Designing an antibody Fv against a bacterial DUF1488 domain-containing protein

Target sequence: MALNFPNPSRSFDAARNGVRFTGHDGLFEVSFLVEAAALAKSESGRPDDPGMDTLDADERREAGALSAFDRQRRSVQDVAREAYSNARHASYVLVSSDFR

Starting heavy (HC) and light (LC) chains, each numbered sequentially: VH: EVQLLESGGGLVQPGGSLRLSCAASGFIPRFVLMSWVRQAPGKGLEWVSSIKVRKGSTYYADSVKGRFTISRDNSKNTLYLQMNSLRAEDTAVYYCARLALIILIYSENTVVWGQGTTVTVSS VL: QAVLTQPASLSASPGASASLTCTLRSGISVGKYAIYWYQQKPGSPPQYLLRYYSDSLKQQGSGVPSRFSGSKDASANAGILLISGLQSEDEADYYCMILQGNVRVFGGGTKLTVL

Here is the predicted structure of the unmutated complex.
């Protein structure tokens, strides 16, 4: 019943413009995608990373989304737990309206 | 753990050619700059060339433009430096180095140096 | 004028602190760049020590003792490597570096002697 996140890995999905990660309910793997727009809803600015100046626009979009996910990981996982408790699916998309 | 191992150094005459290789092991992040950095005997570090791993964009120091070519074998996780029209001032230890470009995403193994391979250009 | 200037040498006593500077040339602001620091002992490749952009965006190299730290002096337009509690093994050459775009720019290096 409890959704846990033992695998800290995540990846950027350019087609969906979001970050993919996984949770586990026992041995059952649950897939999540959080939209970049939901991550951009951050209540605080992130530090300016000078490495971004070395990237093109697509690269900056990916790096920005991954960085935002890493800063908000706990909040994103809480939203994922809520979505999982509301309805059981193998995969979920977390959108801006899922975040306060 | 990421490791870099250079090879291909040796003694070569002025005007000759040599190809250096750098084999990378371990995980390679998306936003990585691979570089060749050289050090002449008794001198400091001098950047030679870089390539962005995912995009393939290449960059060269003015001192080597037109003579050296950096490239990468997508299937082998291997970096190359083709050195043509070699000169005595190219004599150095050549290091392969890896830099993860984004501090916030890659906090470990962000900068890795190889052991170096020696190039001697002498008549 | 070189992009990065380091003093050629610096001496300090065991147990003291050494402050190694990396000064950016006029027209290039230290505030814009992460400053990378490397240590090189004779016969060995360089080893990554740390990078410093700001107190909120910095990173210590793996296994590098906490007595090594980075900072910036905005009024001097310089990056600073502070080594506290100097030990004889800290005797080495120290290089700073910045990324200008995708170009690596090295300072000339400082030879640190621990007397």
């Amino acid at each position: 019943m409890a959704l846990n996140f033992p695998n800290p890995s995540r990846s950027f999905d350019a087609a969906r413009n979001g970050v993919r990660f996984t949770g586990h309910d026992g041995l059952f793997e649950v897939s999540f995608l959080v939209e970049a727009a939901a991550l951009a809803k951050s209540e605080s600015g992130r530090p300016d990373d000078p490495g971004m100046d070395t990237l093109d626009a697509d690269e900056r979009r990916e790096a920005g989304a991954l960085s935002a996910f890493d800063r908000q990981r706990r909040s994103v996982q809480d939203v994922a737990r809520e979505a999982y408790s509301n309805a059981r699916h193998a995969s979920y998309v977390l959108v801006s309206s899922d975040f306060r | 753990e990421v490791q870099l191992l250079e090879s291909g150094g040796g003694l070569v005459q002025p005007g000759g050619s040599l190809r250096l290789s750098c084999a990378a092991s371990g995980f390679i992040p998306r936003f990585v700059l691979m570089s060749w950095v050289r050090q002449a005997p008794g001198k400091g570090l001098e950047w030679v060339s870089s390539i962005k791993v995912r995009k393939g964009s290449t960059y060269y120091a003015d001192s080597v433009k037109g003579r050296f070519t950096i490239s990468r074998d997508n299937s082998k996780n291997t970096l190359y430096l083709q050195m043509n029209s070699l000169r005595a001032e190219d004599t150095a230890v050549y290091y392969c180095a890896r830099l993860a470009l984004i501090i916030l995403i890659y906090s470990e193994n962000t900068v890795v140096w190889g052991q170096g391979t020696t190039v001697t250009v002498s008549s | 004028q070189a992009v990065l200037t380091q003093p050629a040498s610096l001496s300090a006593s065991p147990g003291a602190s050494a402050s190694l500077t990396c000064t950016l040339r006029s027209g290039i602001s230290v505030g814009k760049y992460a400053i990378y620091w490397y240590q090189q002992k004779p016969g060995s490749p360089p080893q990554y020590l740390l990078r410093y952009y700001s107190d909120s965006l910095k990173q210590q190299g793996s296994g590098v003792p906490s007595r090594f730290s980075g900072s910036k002096d905005a009024s001097a337009n310089a990056g600073i490597l502070l080594i506290s509690g100097l030990q004889s093994e800290d005797e080495a050459d120290y290089y700073c570096m910045i990324l200008q775009g995708n170009v690596r720019v090295f300072g000339g290096g400082t030879k640190l002697t621990v007397l």

Every structure and outcome here is a computed prediction, not a measurement.

1. The starting design, our current lead, receives HC S107->D / LC L57->I. The serine has no steady contact, and the leucine grazes target D48, D49 and P50. The variant may well bind just as before, the prediction suggests. The aspartate only brushes target R10, while the isoleucine rests against D49 and P50. Neither is kept, since mutations carry forward only when a variant replaces the current lead.

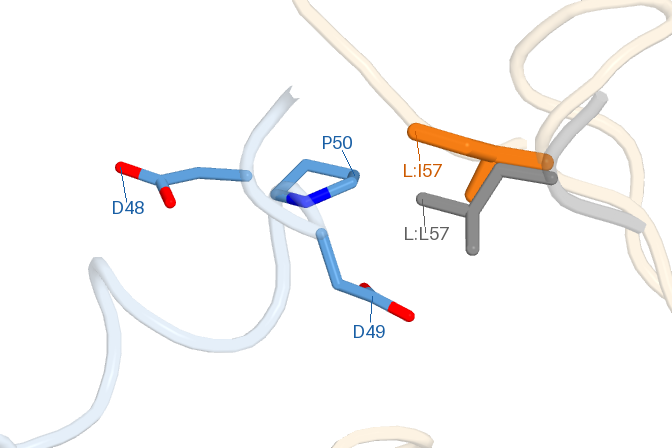
LC L57->I near target D48, D49 and P50, with the old binder overlaid on the new pose (old side chain gray, new orange, target blue). The close-ups each come from a single predicted structure, whose polar contacts are dashed; the text follows the consensus of the predictions, so the two can differ.

2. In HC I105->P / LC N102->L, the isoleucine starts against target A63, L66 and S67, and the asparagine grazes T54. Predicted binding improves, making this the current lead. The proline only brushes target S67 and D70, but the leucine settles on T54, and HC R54 gains a salt bridge to target D58. A stiffer CDR-H3 or nonpolar contact with the threonine could be responsible.

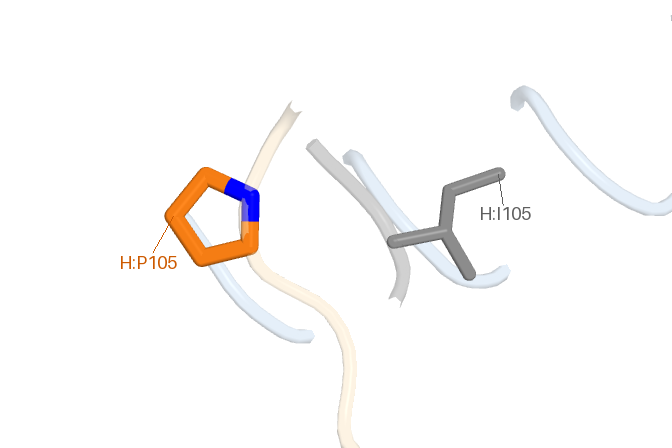
HC I105->P, with the old binder overlaid on the new pose and no target residue close enough to draw.

3. LC L57->I returns alone, replacing a CDR-L2 leucine that now lies against target D49. The predicted consequence is strengthened binding, and this becomes the current lead. Isoleucine reaches target P47 as well as D49, although HC R54 loses its bridge to target D58. In this background, a side chain that branches nearer the backbone apparently fits the target loop better.

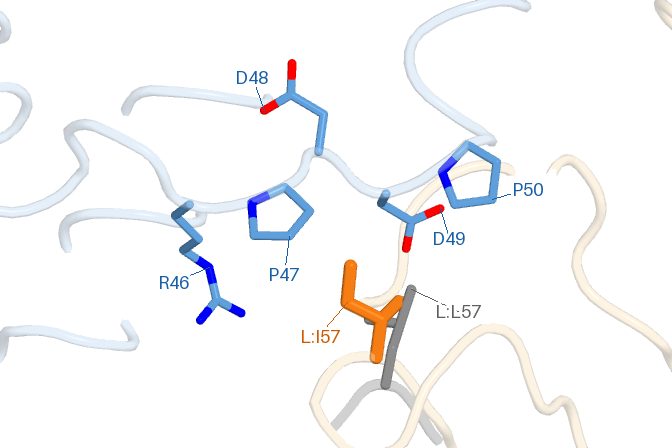
LC L57->I beside target R46, P47, D48, D49 and P50.

4. HC I103->L / LC A34->Y changes residues that skim target D49 and P50, respectively. The variant shows better predicted binding and becomes the current lead. The leucine's backbone and the tyrosine both hydrogen-bond to target D49, and the tyrosine lies against D49 and P50, while LC I57 leaves D49. An aromatic ring with a hydroxyl plausibly suits this aspartate-proline pair.

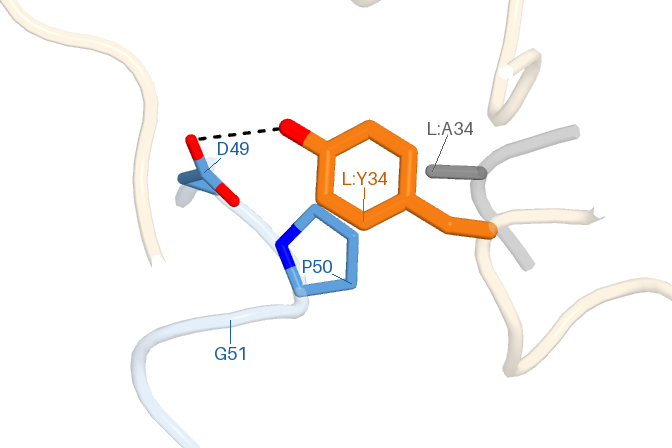
LC A34->Y with target D49, P50 and G51.

5. HC I102->F / HC L103->N alters CDR-H3, where the isoleucine contacts target D49, G51, M52 and A63, and the leucine's backbone bonds to D49. The complex is expected to be far less stable. The backbone bond survives, and phenylalanine trades target M52 for L55. The ring may be too bulky, or asparagine too polar.

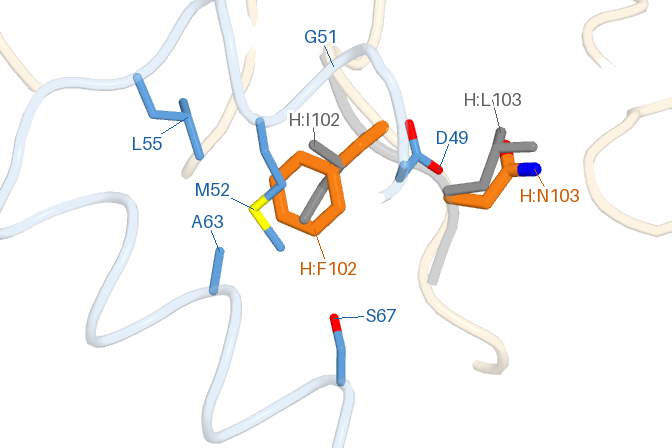
HC I102->F / HC L103->N among target D49, G51, M52, L55, A63 and S67.

6. HC A100->S / LC Y34->A replaces an alanine without steady contacts and the tyrosine on target D49 and P50. The binder may well bind less avidly, according to the prediction. Neither new residue holds the target, and HC I102 and P105 also lose contacts. Removing the tyrosine's ring and hydrogen bond is the likelier cause.

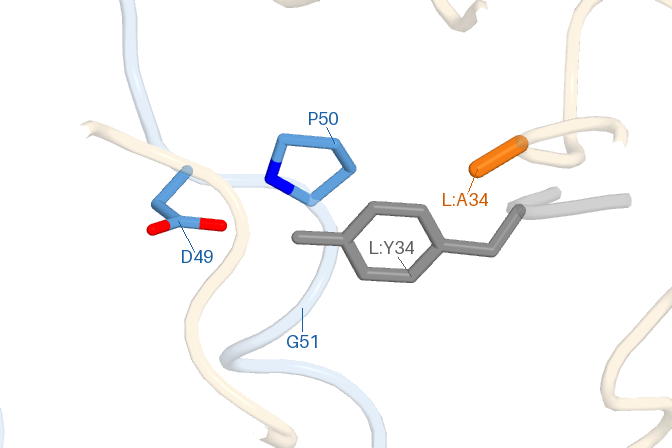
LC Y34->A with target D49, P50 and G51.

7. HC R30->F / HC I102->Y changes a CDR-H1 arginine paired with target E62 and the isoleucine on target D49, G51, M52 and A63. Modelled binding worsens. Phenylalanine lies against target L66, and tyrosine keeps the isoleucine's partners while adding L55. The extra packing seemingly cannot repay the lost salt bridge, though the tyrosine's bulk may also cost something.

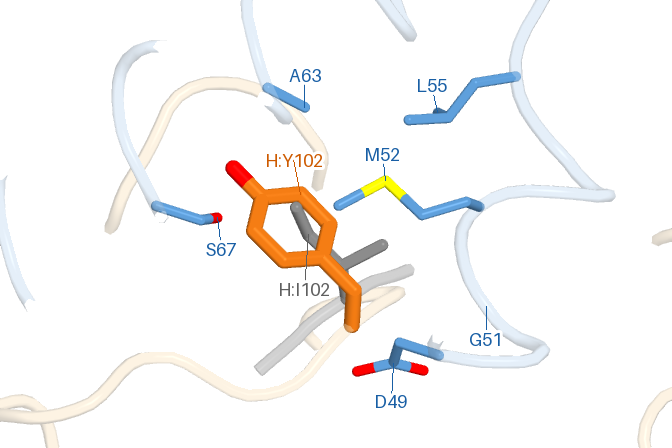
HC I102->Y among target D49, G51, M52, L55, A63 and S67.

8. Next is HC K55->E / LC Y53->L / LC I57->Y. The lysine bridges to target D56 and D58 and touches E59, the tyrosine covers P50, and the isoleucine meets P47. The predicted consequence is greatly weakened binding. No reliable pose emerges, so new contacts are unknown, but a glutamate facing that acidic patch would probably be repelled.

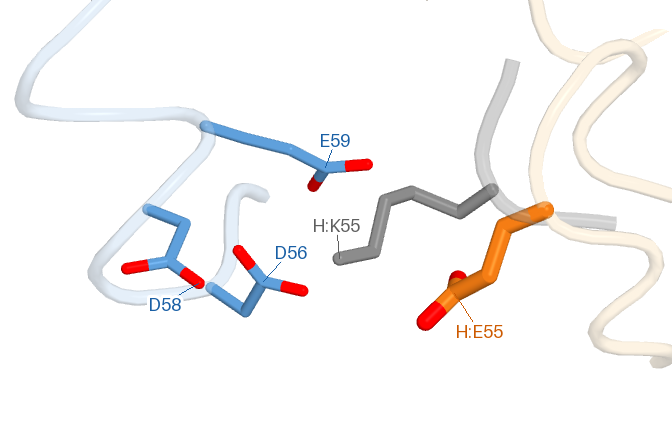
HC K55->E with target D56, D58 and E59.

9. HC I102->R / LC Y53->D replaces the isoleucine on target D49, G51, M52 and A63, and the tyrosine on P50. The variant shows much poorer predicted binding and cannot be placed confidently on the target. Both mutations put charges at packing positions, where shedding water is likely to be costly.

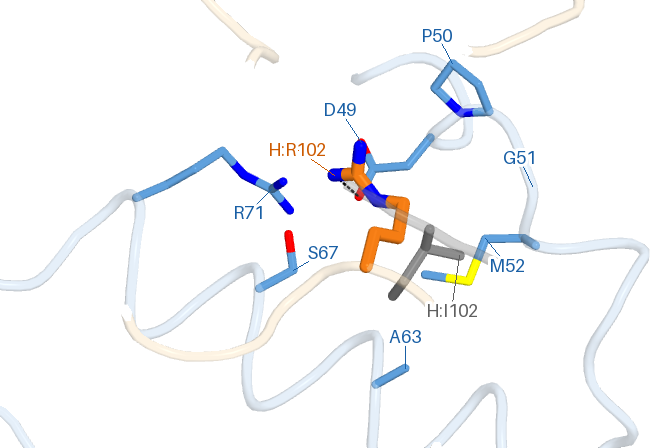
HC I102->R with target D49, P50, G51, M52, A63, S67 and R71.

10. In HC K52->H / HC P105->H, the lysine initially bonds to the backbone of target T54 and pairs with E59, while the proline rests on D70. The complex is predicted to be far less stable. The histidines merely graze target L55 and D70, HC R54 switches from target E62 to E59, and HC L101 leaves target T54. Shorter and mostly neutral, histidine probably cannot stand in for lysine.

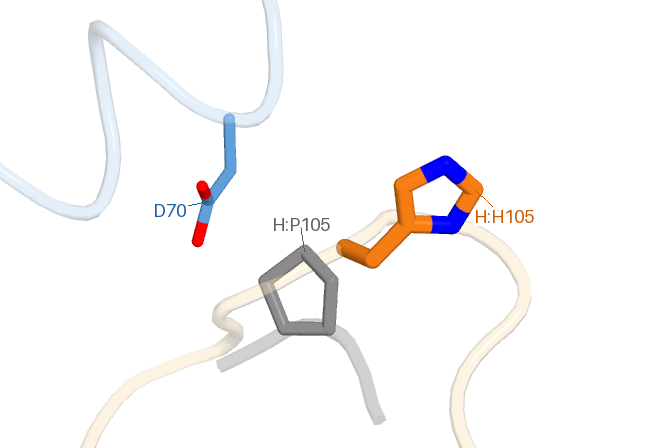
HC P105->H beside target D70.

11. HC I102->V / LC I57->N changes two isoleucines, the first on target D49, G51, M52 and A63, the second on P47. The binder is expected to bind less avidly. Valine contacts target M52, L55 and A63, and asparagine bonds to the backbone of D48. Target D49 loses its bond from HC L103 and its packing with LC Y34, which may explain the decline without singling out either mutation.

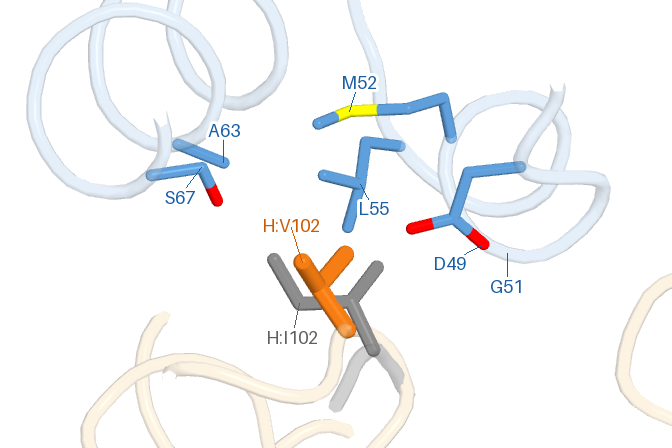
HC I102->V among target D49, G51, M52, L55, A63 and S67.

12. HC R30->E / LC I57->N / LC L102->N alters the partners of target E62, P47 and T54, respectively. Predicted binding worsens sharply. The glutamate finds no steady partner, LC N57 skims target D48 and P50, and LC N102 bonds to the backbone of target T54. Reversing the charge near E62 plausibly hurts, as may contacts lost by HC I102 and L103.

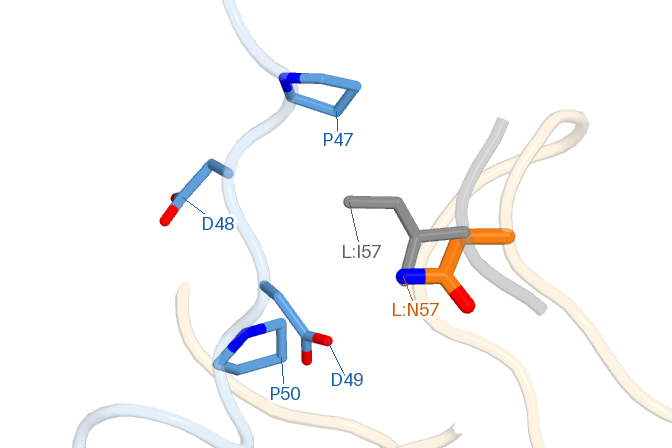
LC I57->N beside target P47, D48, D49 and P50.

13. HC L101->T / HC L104->Q / LC Y53->P replaces side chains resting on target T54, S67 and P50, respectively. The computed consequence is severely weakened binding. The pose is too uncertain to read contacts from, but lost hydrophobic surface or a proline-distorted CDR-L2 could be to blame.

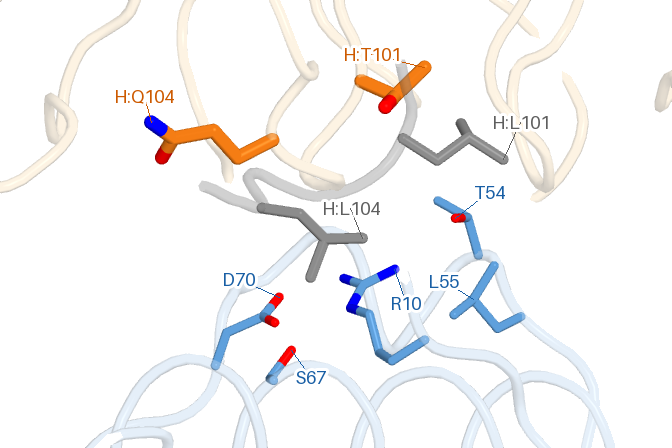
HC L101->T / HC L104->Q, overlaid on the earlier design's pose, with target R10, T54, L55, S67 and D70.

14. HC L103->I / HC P105->L / LC Y34->A changes the leucine bonded to target D49, the proline on D70 and the tyrosine on D49 and P50. The variant shows essentially unchanged predicted binding, so the current lead stays. HC I103 keeps the backbone bond and covers target D49 and P50, which the alanine scarcely reaches. HC L105 meets target L66, and the backbones of HC L104 and L105 bond to target D49 and R10, respectively. These gains may offset the missing tyrosine.

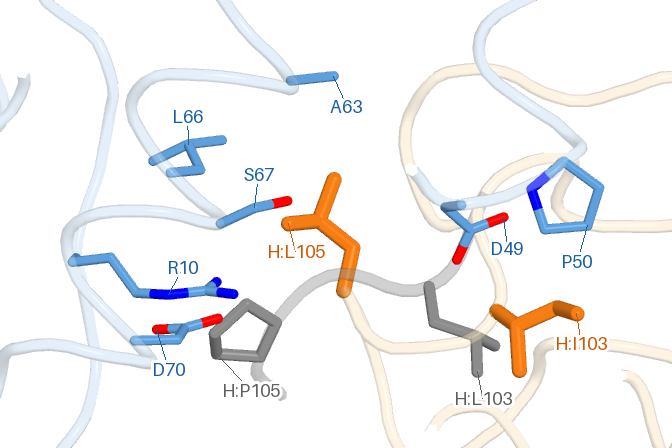
HC L103->I / HC P105->L, with the old binder overlaid on the new pose, near target R10, D49, P50, L66 and D70.

15. In HC A100->P / HC Y106->G / HC S107->D, the tyrosine brushes target R73 beforehand, and the other two lack steady contacts. The complex is predicted to be more stable, and this becomes the current lead. The glycine's backbone bonds to target D70 and the aspartate forms a salt bridge with R10, while the proline has no steady partner. This aspartate only brushed R10 in trial 1, so a reshaped loop may now position it better.

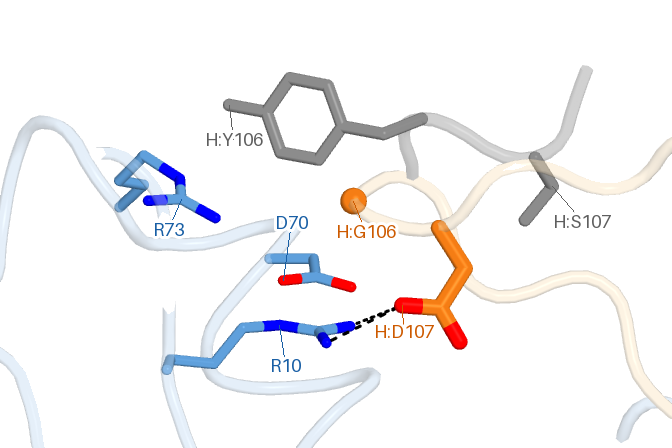
HC Y106->G / HC S107->D, with the old binder overlaid on the new pose, near target R10, D70 and R73.

16. HC I102->V / HC E108->D shortens an isoleucine now on target D49, M52 and A63, and a glutamate without steady contacts. The binder is predicted to bind more avidly and becomes the current lead. Valine sits against target D49, G51 and M52, the aspartate remains unengaged, and HC R54 adds packing on target E62. These small shifts do not clearly explain the gain, but comparison with trial 11 suggests that valine's value depends on its surroundings.

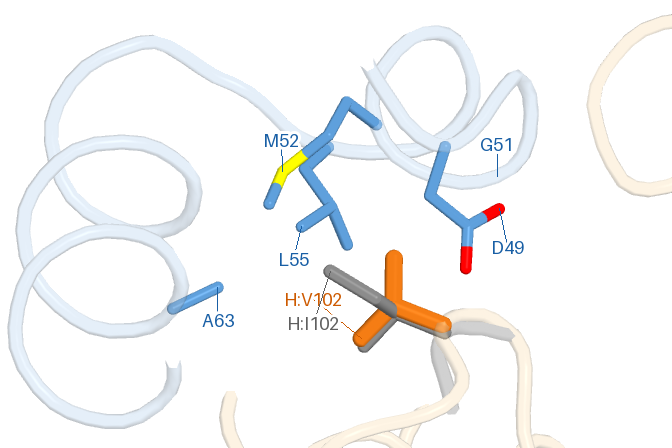
HC I102->V among target D49, G51, M52, L55 and A63.

17. HC L103->I / HC P105->L / HC G106->Y changes the leucine bonded to target D49 and the two residues engaging D70. Modelled binding worsens. Isoleucine and leucine keep their predecessors' contacts, while tyrosine lies against target P8, D70 and R73 without the backbone bond. HC L104 also leaves target L66. Glycine's flexibility may matter more here than added surface.

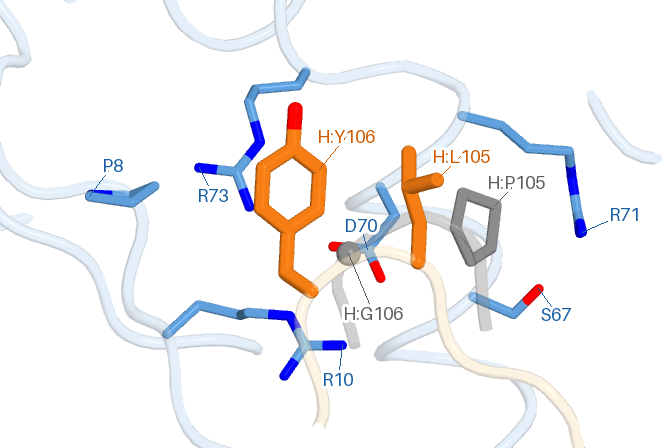
HC P105->L / HC G106->Y with target P8, R10, S67, D70, R71 and R73.

18. HC K52->N / HC R54->K alters CDR-H2, where the lysine holds target T54 and E59, and the arginine bridges to D58 and E62. The predicted consequence is greatly weakened binding. Asparagine makes no steady contact, the new lysine pairs with target E59 and E62, and HC K55 loses its bridge to target D58. As in trial 10, losing HC K52 probably disrupts the charged network.

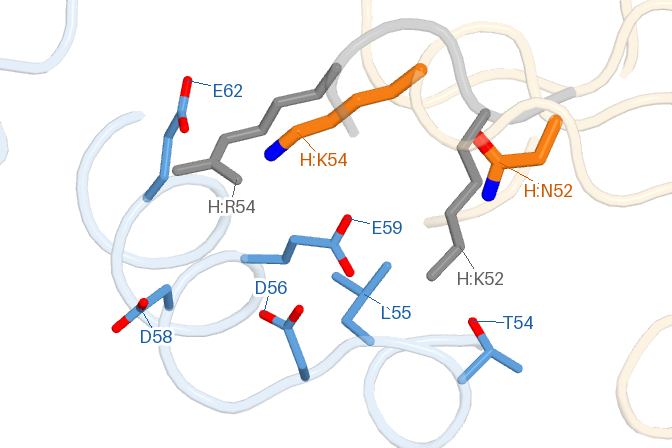
HC K52->N / HC R54->K with target T54, L55, D56, D58, E59 and E62.

The best design overall comes from trial 16: VH: EVQLLESGGGLVQPGGSLRLSCAASGFIPRFVLMSWVRQAPGKGLEWVSSIKVRKGSTYYADSVKGRFTISRDNSKNTLYLQMNSLRAEDTAVYYCARLPLVLLPGDDNTVVWGQGTTVTVSS VL: QAVLTQPASLSASPGASASLTCTLRSGISVGKYYIYWYQQKPGSPPQYLLRYYSDSIKQQGSGVPSRFSGSKDASANAGILLISGLQSEDEADYYCMILQGLVRVFGGGTKLTVL

It carries HC A100->P / I102->V / I103->L / I105->P / Y106->G / S107->D / E108->D and LC A34->Y / L57->I / N102->L. Its interface is modelled with confidence, and its predicted binding is far better than the starting design's.

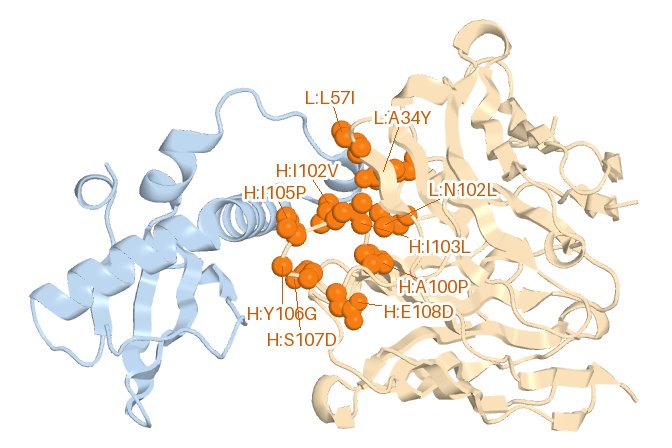
The final complex, with the target pale blue, the binder pale orange and side chains that differ from the start as orange spheres.

Against this target, the predictions favor long, positive side chains at HC 30, 52, 54 and 55, facing target D56, D58, E59 and E62, with HC F31 packing alongside. Around target D49 to T54, they favor tyrosines at LC 34 and 53 and aliphatic residues at HC 101 to 103 and LC 57 and 102, with a backbone bond from HC 103 to target D49. Further along CDR-H3, they favor HC L104 on target L66 and S67, HC P105 and G106 at target D70, and HC D107 opposite target R10.

The predictions argue against removing or reversing the positive charges, putting aromatic or charged residues at HC 102, and making the packing positions polar. Most mutations come in groups, so these preferences are firmer for combinations than for single residues.